A binder for this site on a DUF2507 domain-containing protein from Bacillales has to cover a largely nonpolar surface while accommodating the polar and charged groups mixed into it. Aliphatic and aromatic side chains on the target's helices and an adjoining loop offer burial, but any polar group buried with them needs a partner to replace water. All structures here are models, and each statement about binding is a prediction drawn from them.

Target sequence: MSTTNTQNFPLFGYELIRDHVLSSVLGKNEEDILYWCGKELARKFPLYSMEEAVSFFQEAGWGELSIEKQSKDETFYTLTGDPEAMQFDKRCFRLESGFLAAQQEKISGFLTECYDEKKAKRGLVRFHVKWDLKDKL

Starting minibinder, 78 residues: MSSFDEFSPEQKRLAKLAIRILENPNIEGLAAIFENDEGIEAVKKSEHGKEVLRAILKNLEESGANPELAERIRRALQ

In silico complex, binder last:
Amino acid sequence: MSTTNTQNFPLFGYELIRDHVLSSVLGKNEEDILYWCGKELARKFPLYSMEEAVSFFQEAGWGELSIEKQSKDETFYTLTGDPEAMQFDKRCFRLESGFLAAQQEKISGFLTECYDEKKAKRGLVRFHVKWDLKDKL
Amino acid sequence: MSSFDEFSPEQKRLAKLAIRILENPNIEGLAAIFENDEGIEAVKKSEHGKEVLRAILKNLEESGANPELAERIRRALQ
């Protein structure tokens, strides 16, 4: 039995809402709904370039985003932050994935998807944003 | 890729609720998700849901922001 089996909940603010309220209410639908929510937030808060996503993540409390690698049809991002605030092993990062996919799609003009991979032991999430140069919008 | 049009009616309702919360994610803004008791019951049934509801209630009582929501949560915890 783990010595960390104590039930500690954040008492206030974003973490309570993001990691406990939304996950409880959305249940099995969390991944699909948060991906759509990320795209909807991108529509409501449009960026002019993907570099602006770094500032947006900081201002929204989503963490420290950095551009890892870029090519003609894909970009990789790394998300880091305070592990106590970010819940890397439990949080559903489909929200951030949907946001990045929709911003890239709007900026590039091509059909775009984003996949997230949690590296919880390293305290980071990797996002893979991929667009299809043959699917112009 | 998840399309809104492919969501069931219940999924569409949950998606609209989630986006309203995410646009302004604070405890006082939860009134929309808890407008009726269905949201409160969904949280209550989740793992550790009563502890989540107690944390929300404590915040509402300390702020005084939404006494009707606080009372509904208090009632659900009885």

Edits are always to the binder, and target residues are labelled as such. Each variant is built on, and compared with, the working design, the best so far.

## Variant 1

N26Y in a loop and A55L in helix 5 together rank worse. Tyr26 only grazes target Ile17, as Asn26 does, while Leu55 loses alanine's light touch on target Leu16. Binder Pro25 also leaves target Ile17. The added bulk apparently finds nothing useful to bury, and neither edit is kept.

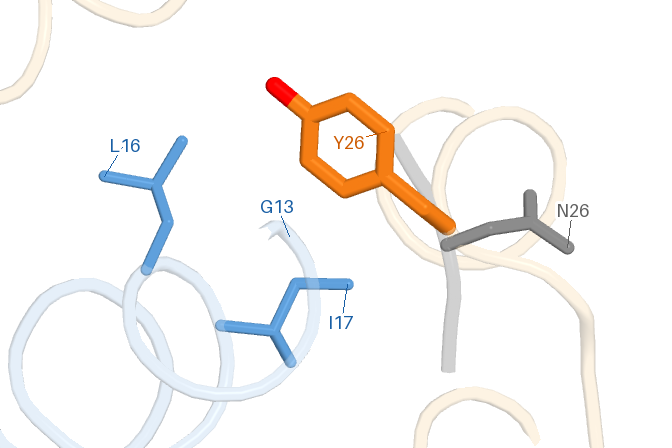
N26Y near target Gly13, Leu16 and Ile17, with the old side chain gray, the new one orange and target residues blue. Each close-up shows one of several predicted models, with close polar atoms joined by dashes; the text counts only contacts that most of the models share.

## Variant 2

V43A in helix 4, with E51V in helix 5, is predicted to diminish binding. Val43 rests against target Ser24, which the shorter alanine hardly reaches. Position 51 has no stable contact either way, so the thinner packing at 43 is a plausible cause, though not an isolated one.

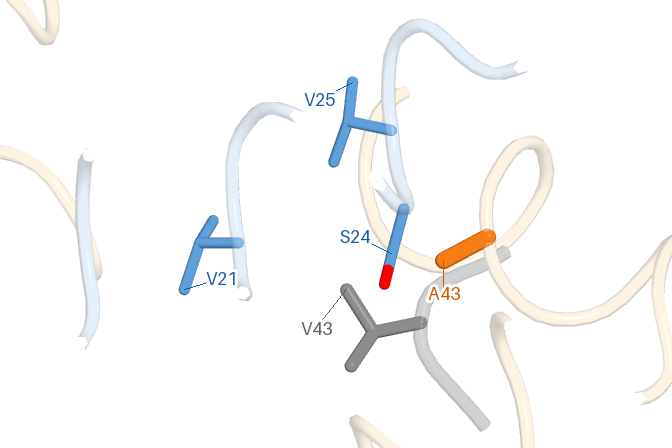
V43A with target Val21, Ser24 and Val25.

## Variant 3

For F4R in helix 1 and A15T in helix 2, the predicted effect is negative. Phe4 lies against target Trp36, a contact arginine does not hold. Thr15 keeps alanine's partners, target Ile33 and Trp36, but binder Ile19 loses target Trp36 and Leu41. Poorer nonpolar cover of the tryptophan may explain the result.

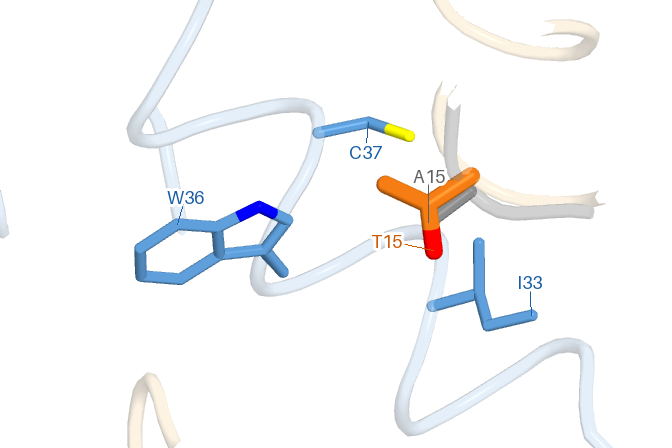
A15T beside target Ile33, Trp36 and Cys37.

## Variant 4

The combination of F4V, L22F and P25M ranks far worse. In the working design, Phe4 meets target Trp36, Leu22 of helix 2 nestles among target Leu22, Cys37 and Leu95, and the loop residue Pro25 covers target Tyr14 and Ile17. The variant has no reliable placement, so its contacts cannot be read. A rigid ring may not fit the leucine's space, but either of the other edits could contribute.

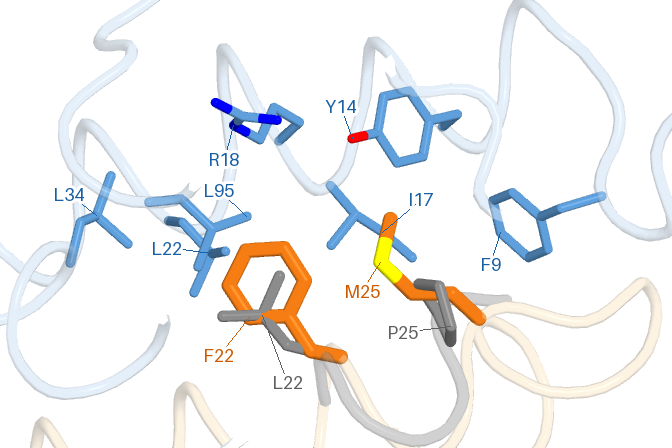
L22F and P25M among target residues including Tyr14, Ile17, Leu22 and Leu95.

## Variant 5

I33V in helix 3 and A42L in helix 4 are predicted to boost binding. Position 33 makes no lasting target contact before or after, and Leu42 gives up alanine's faint contacts with target Ser24 and Val25. The contacts do not explain the gain. Both edits enter the working design.

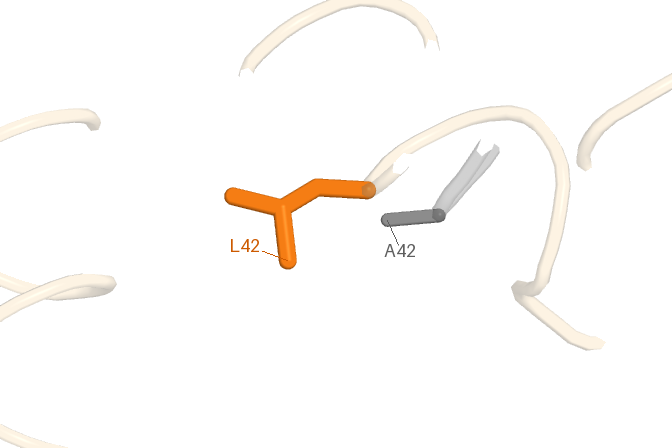
A42L, with the old binder laid onto the new pose and no target residue close enough to draw.

## Variant 6

With I21R and E23K in helix 2 and A55G in helix 5, the design ranks far worse and cannot be placed with confidence. Beforehand, Ile21 contacts target Leu22, Glu23 forms a salt bridge with target Lys44, and Ala55 now sits against target Phe9 and Leu16. Each edit has a plausible cost: arginine brings charge to a nonpolar contact, lysine faces a like charge, and glycine removes packing and tends to loosen a helix.

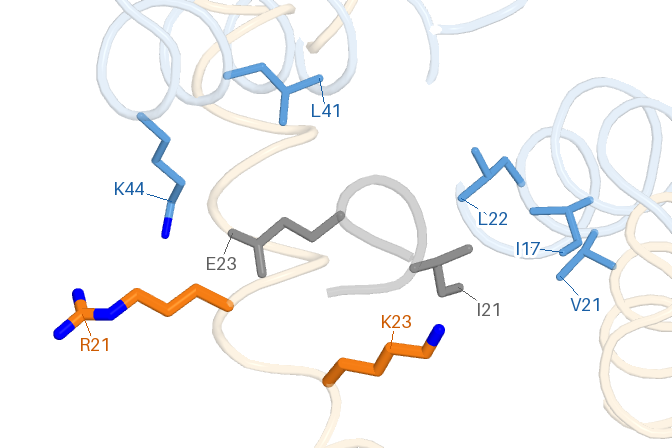
E23K and I21R, with the variant laid onto the earlier design's pose, near target Ile17, Leu22, Leu41 and Lys44.

## Variant 7

Pairing F4S in helix 1 with I27E in helix 3 has a negative predicted effect. Ser4 still touches target Trp36, but offers much less surface than a phenyl ring. Glu27 brushes target Phe9, where isoleucine has no steady partner. Reduced burial or a carboxylate near an aromatic face could be responsible.

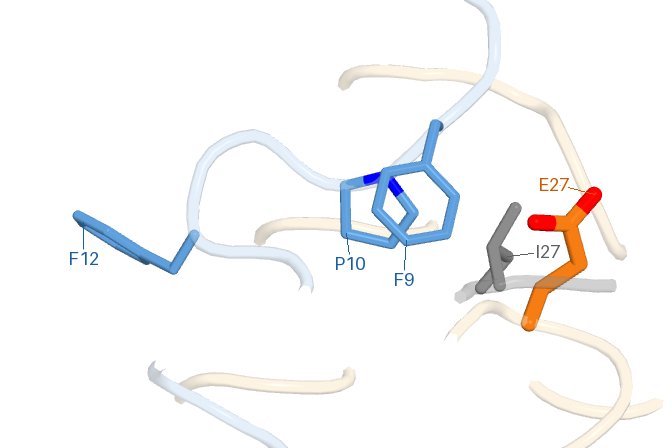
I27E near target Phe9, Pro10 and Phe12.

## Variant 8

I21L in helix 2, together with H48N in a loop, ranks better. Leu21 retains isoleucine's contact with target Leu22 and also reaches target Ile17. Position 48 skims target Ser24 as either residue. Moving the branch point outward may suit this aliphatic patch, although the pair cannot be separated. Both edits are carried forward.

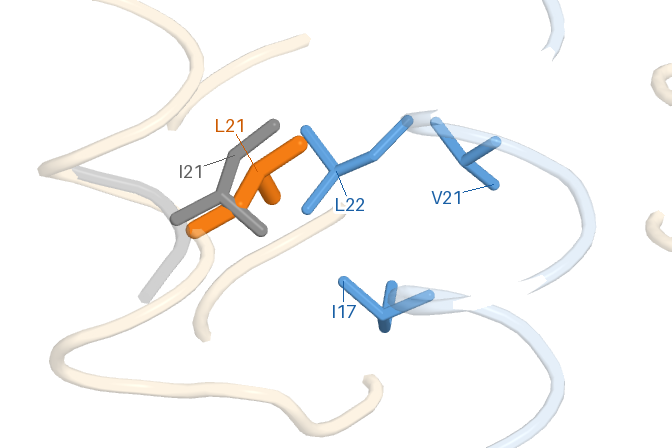
I21L with target Ile17, Val21 and Leu22.

## Variant 9

A18E and L22Y in helix 2, plus A55L in helix 5, are predicted to diminish binding greatly. No dependable binding mode emerges. In the working design, Ala18 abuts target Leu26, Leu22 fills the space by target Leu22, Cys37 and Leu95, and Ala55 has no stable contact. A charge at 18 and a bulky phenol at 22 both seem poorly suited to these nonpolar neighbours.

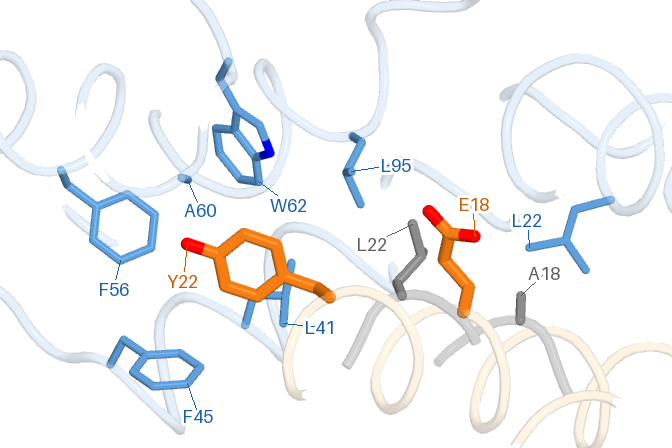
L22Y and A18E, with target residues including Leu22, Leu41, Phe45 and Leu95.

## Variant 10

The predicted effect of E23T in helix 2, the loop reversion N48H and L60M in helix 5 is negative. Threonine cannot keep the salt bridge from Glu23 to target Lys44, and only brushes that lysine and target Leu41. Position 48 still skims target Ser24, and position 60 stays out of contact. The missing ion pair is the clearest candidate, though the reversion may matter too.

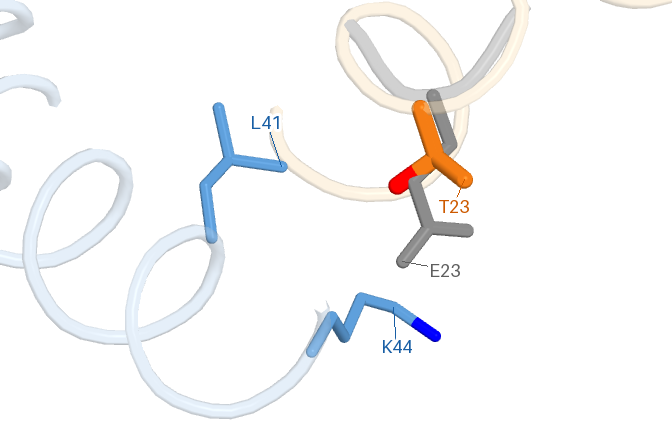
E23T beside target Leu41 and Lys44.

## Variant 11

F4L in helix 1, L42M in helix 4 and N59I in helix 5 leave predicted binding about the same. Leu4 preserves the contact with target Trp36, and Met42, like leucine by this stage, grazes target Val25. Ile59 keeps target Phe12 and adds target Leu16. Binder Leu14 also gains target Leu26, and the Gly49 backbone hydrogen-bonds to target Ser24. These extra contacts bring no net benefit, so the working design stands.

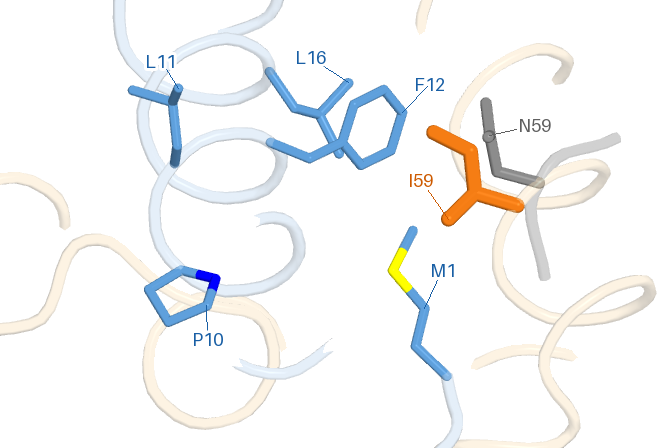
N59I near target Leu11, Phe12 and Leu16.

## Variant 12

S3F in helix 1 with A18H in helix 2 ranks far worse, and the modelled placement becomes unreliable. Ser3 is only marginally in contact with target Trp36, whereas Ala18 sits directly against target Leu26. As with the earlier glutamate, a larger polar side chain may not fit at 18, though neither is tested alone.

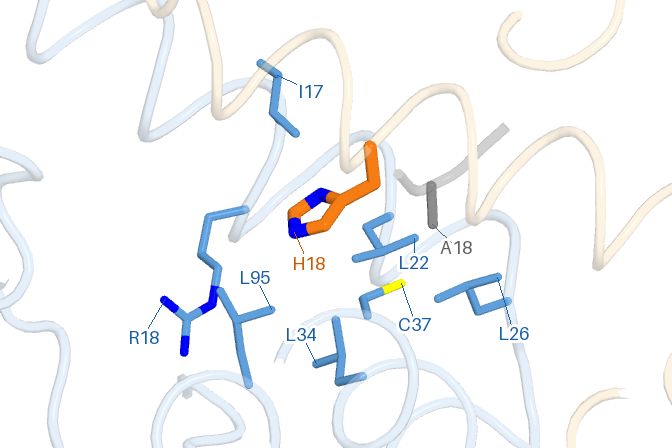
A18H among target residues including Leu22, Leu26, Leu34 and Cys37.

## Variant 13

Together, I27Q in helix 3, N36D in a loop and G39N in helix 4 have a positive predicted effect. Gln27 settles against target Phe12, a contact isoleucine lacks, and binder Leu17 gains target Val25. Positions 36 and 39 remain without steady partners. Glutamine can lay its methylenes and neutral amide along a ring, which may help, but the other edits could act through the binder's fold. All three are kept.

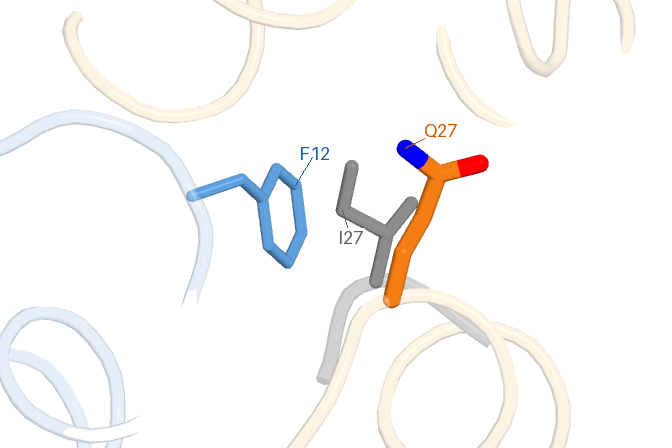
I27Q next to target Phe12.

## Variant 14

L42N in helix 4 and V52M in helix 5 are predicted to diminish binding, and the binder shifts on the target. Val52 contacts target Phe9, His20 and Val21, while Met52 meets target Leu16 and His20. The light touch at 42 moves from target Val25 to Ser24.

Elsewhere, binder Ala15, Leu30 and Val33 gain target Ile33, Val21 and Val25 respectively, but binder Leu17 loses target Val25 and Pro25 loses target Tyr14. The longer methionine may push the binder into a less favourable fit.

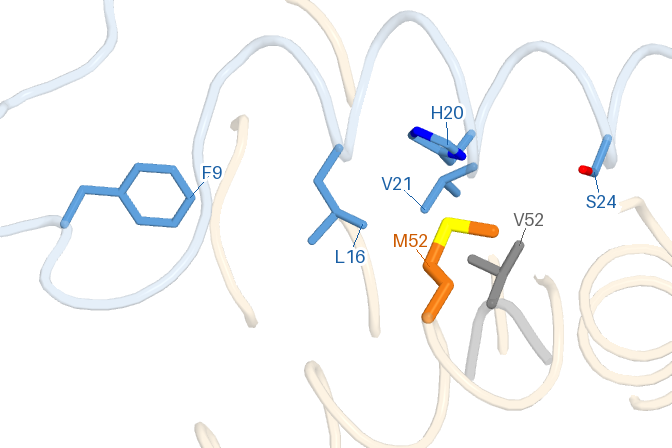
V52M with target Phe9, Leu16, His20 and Val21.

## Variant 15

For P25D in a loop and G49Q in helix 5, the predicted effect is strongly negative. Proline's firm contact with target Tyr14 gives way to glancing ones with target Tyr14, Ile17, Gly13 and the target's N-terminal residues. Gln49 loses glycine's slight contact with target Ser24, and binder Leu17 leaves target Val25. Exchanging a rigid nonpolar ring for a carboxylate probably costs both burial and loop shape, though the glycine may matter as well.

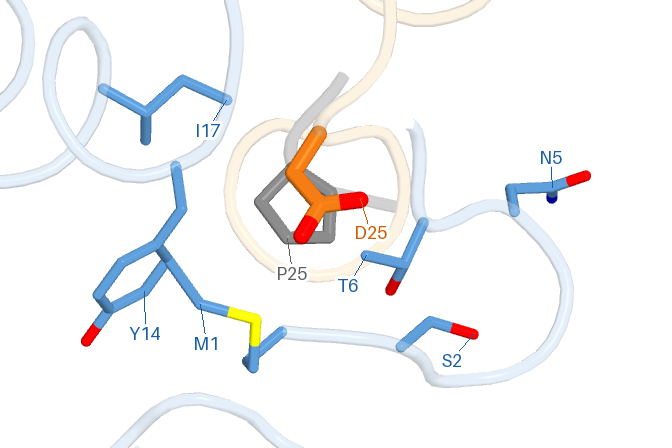
P25D near target Met1, Ser2, Asn5, Tyr14 and Ile17.

## Variant 16

A variant carrying V43M in helix 4 and N48L in the following loop ranks worse. Val43 now rests on target Val25, and methionine extends this to target Val21 and Ser24. Leu48 skims target Ser24 as asparagine does. However, binder Ser46 loses its hydrogen bond to that serine, suggesting that broader packing does not repay a disturbed polar contact.

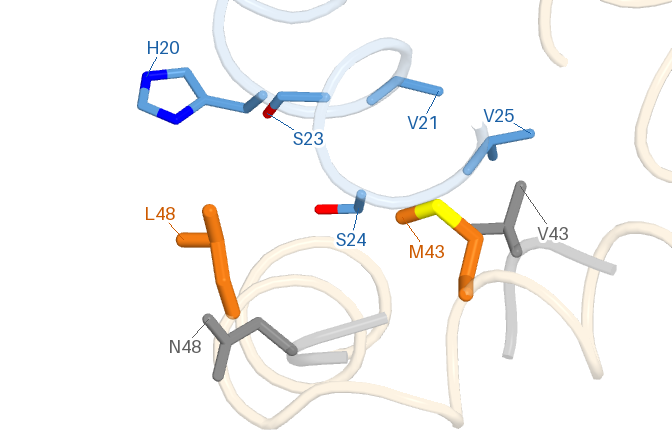
V43M and N48L around target Val21, Ser24 and Val25.

## Variant 17

L30E in helix 3, with E51G and L60M in helix 5, is predicted to diminish binding. Leu30 covers target Phe12, whereas Glu30 lies against target Ile17. Gly51 drops glutamate's contact with target Phe9, and position 60 again has no partner. Binder Ala15 gains target Ile33 and Ser46 gains target Val25, but Leu21 loses target Leu22. Uncovering the phenylalanines while placing a charge by isoleucine is a likely cost.

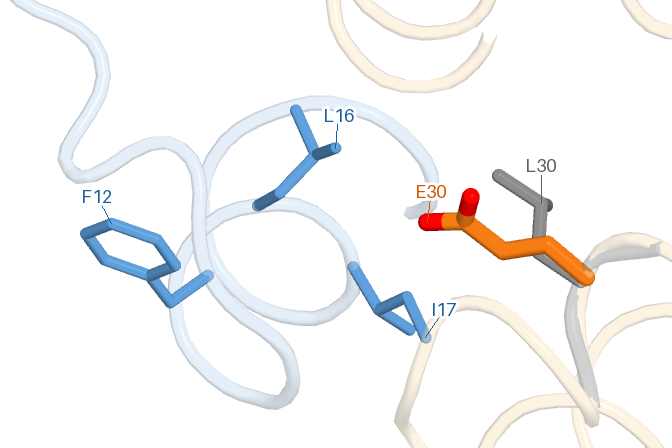
L30E with target Phe12, Leu16 and Ile17.

## What the predictions favor

The best design is variant 13, which carries I21L, I27Q, I33V, N36D, G39N, A42L and H48N. It ranks far better than the start, and its interface is modelled with confidence.

Final sequence: MSSFDEFSPEQKRLAKLAIRLLENPNQEGLAAVFEDDENIELVKKSENGKEVLRAILKNLEESGANPELAERIRRALQ

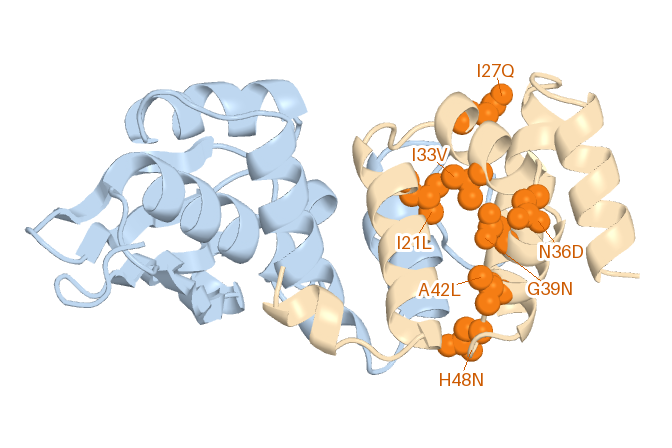
The final complex, with the target pale blue, the binder pale orange and side chains that differ from the start as orange spheres.

Because edits always come in groups, preferences at single positions are inferences. Helix 2 carries the core. The predictions favor small Ala18 against target Leu26, aliphatic Leu21 and Leu22 around target Leu22, and Ile19 across target Trp36, Cys37, Glu40 and Leu41. Acidic Glu23 pairs with target Lys44, and rigid Pro25 covers target Tyr14.

On one flank, target Trp36 appears to want a sizeable nonpolar partner at position 4, phenylalanine or perhaps leucine, alongside binder Phe7 and Ala15. On the other, neutral Gln27, Leu30, Ile56 and Asn59 surround target Phe12, while Glu51, compact Val52 and Ala55 meet target Phe9. Val43 rests on target Val25, and hydrogen bonds join binder Ser46 to target Ser24 and Gln11 to target Asn29.

The predictions argue against larger polar residues at 18, aromatics at 22, charges at 21, 25, 27 or 30, and losing the acid at 23. They also disfavor methionine at 43 or 52, where a longer reach comes with lost contacts elsewhere.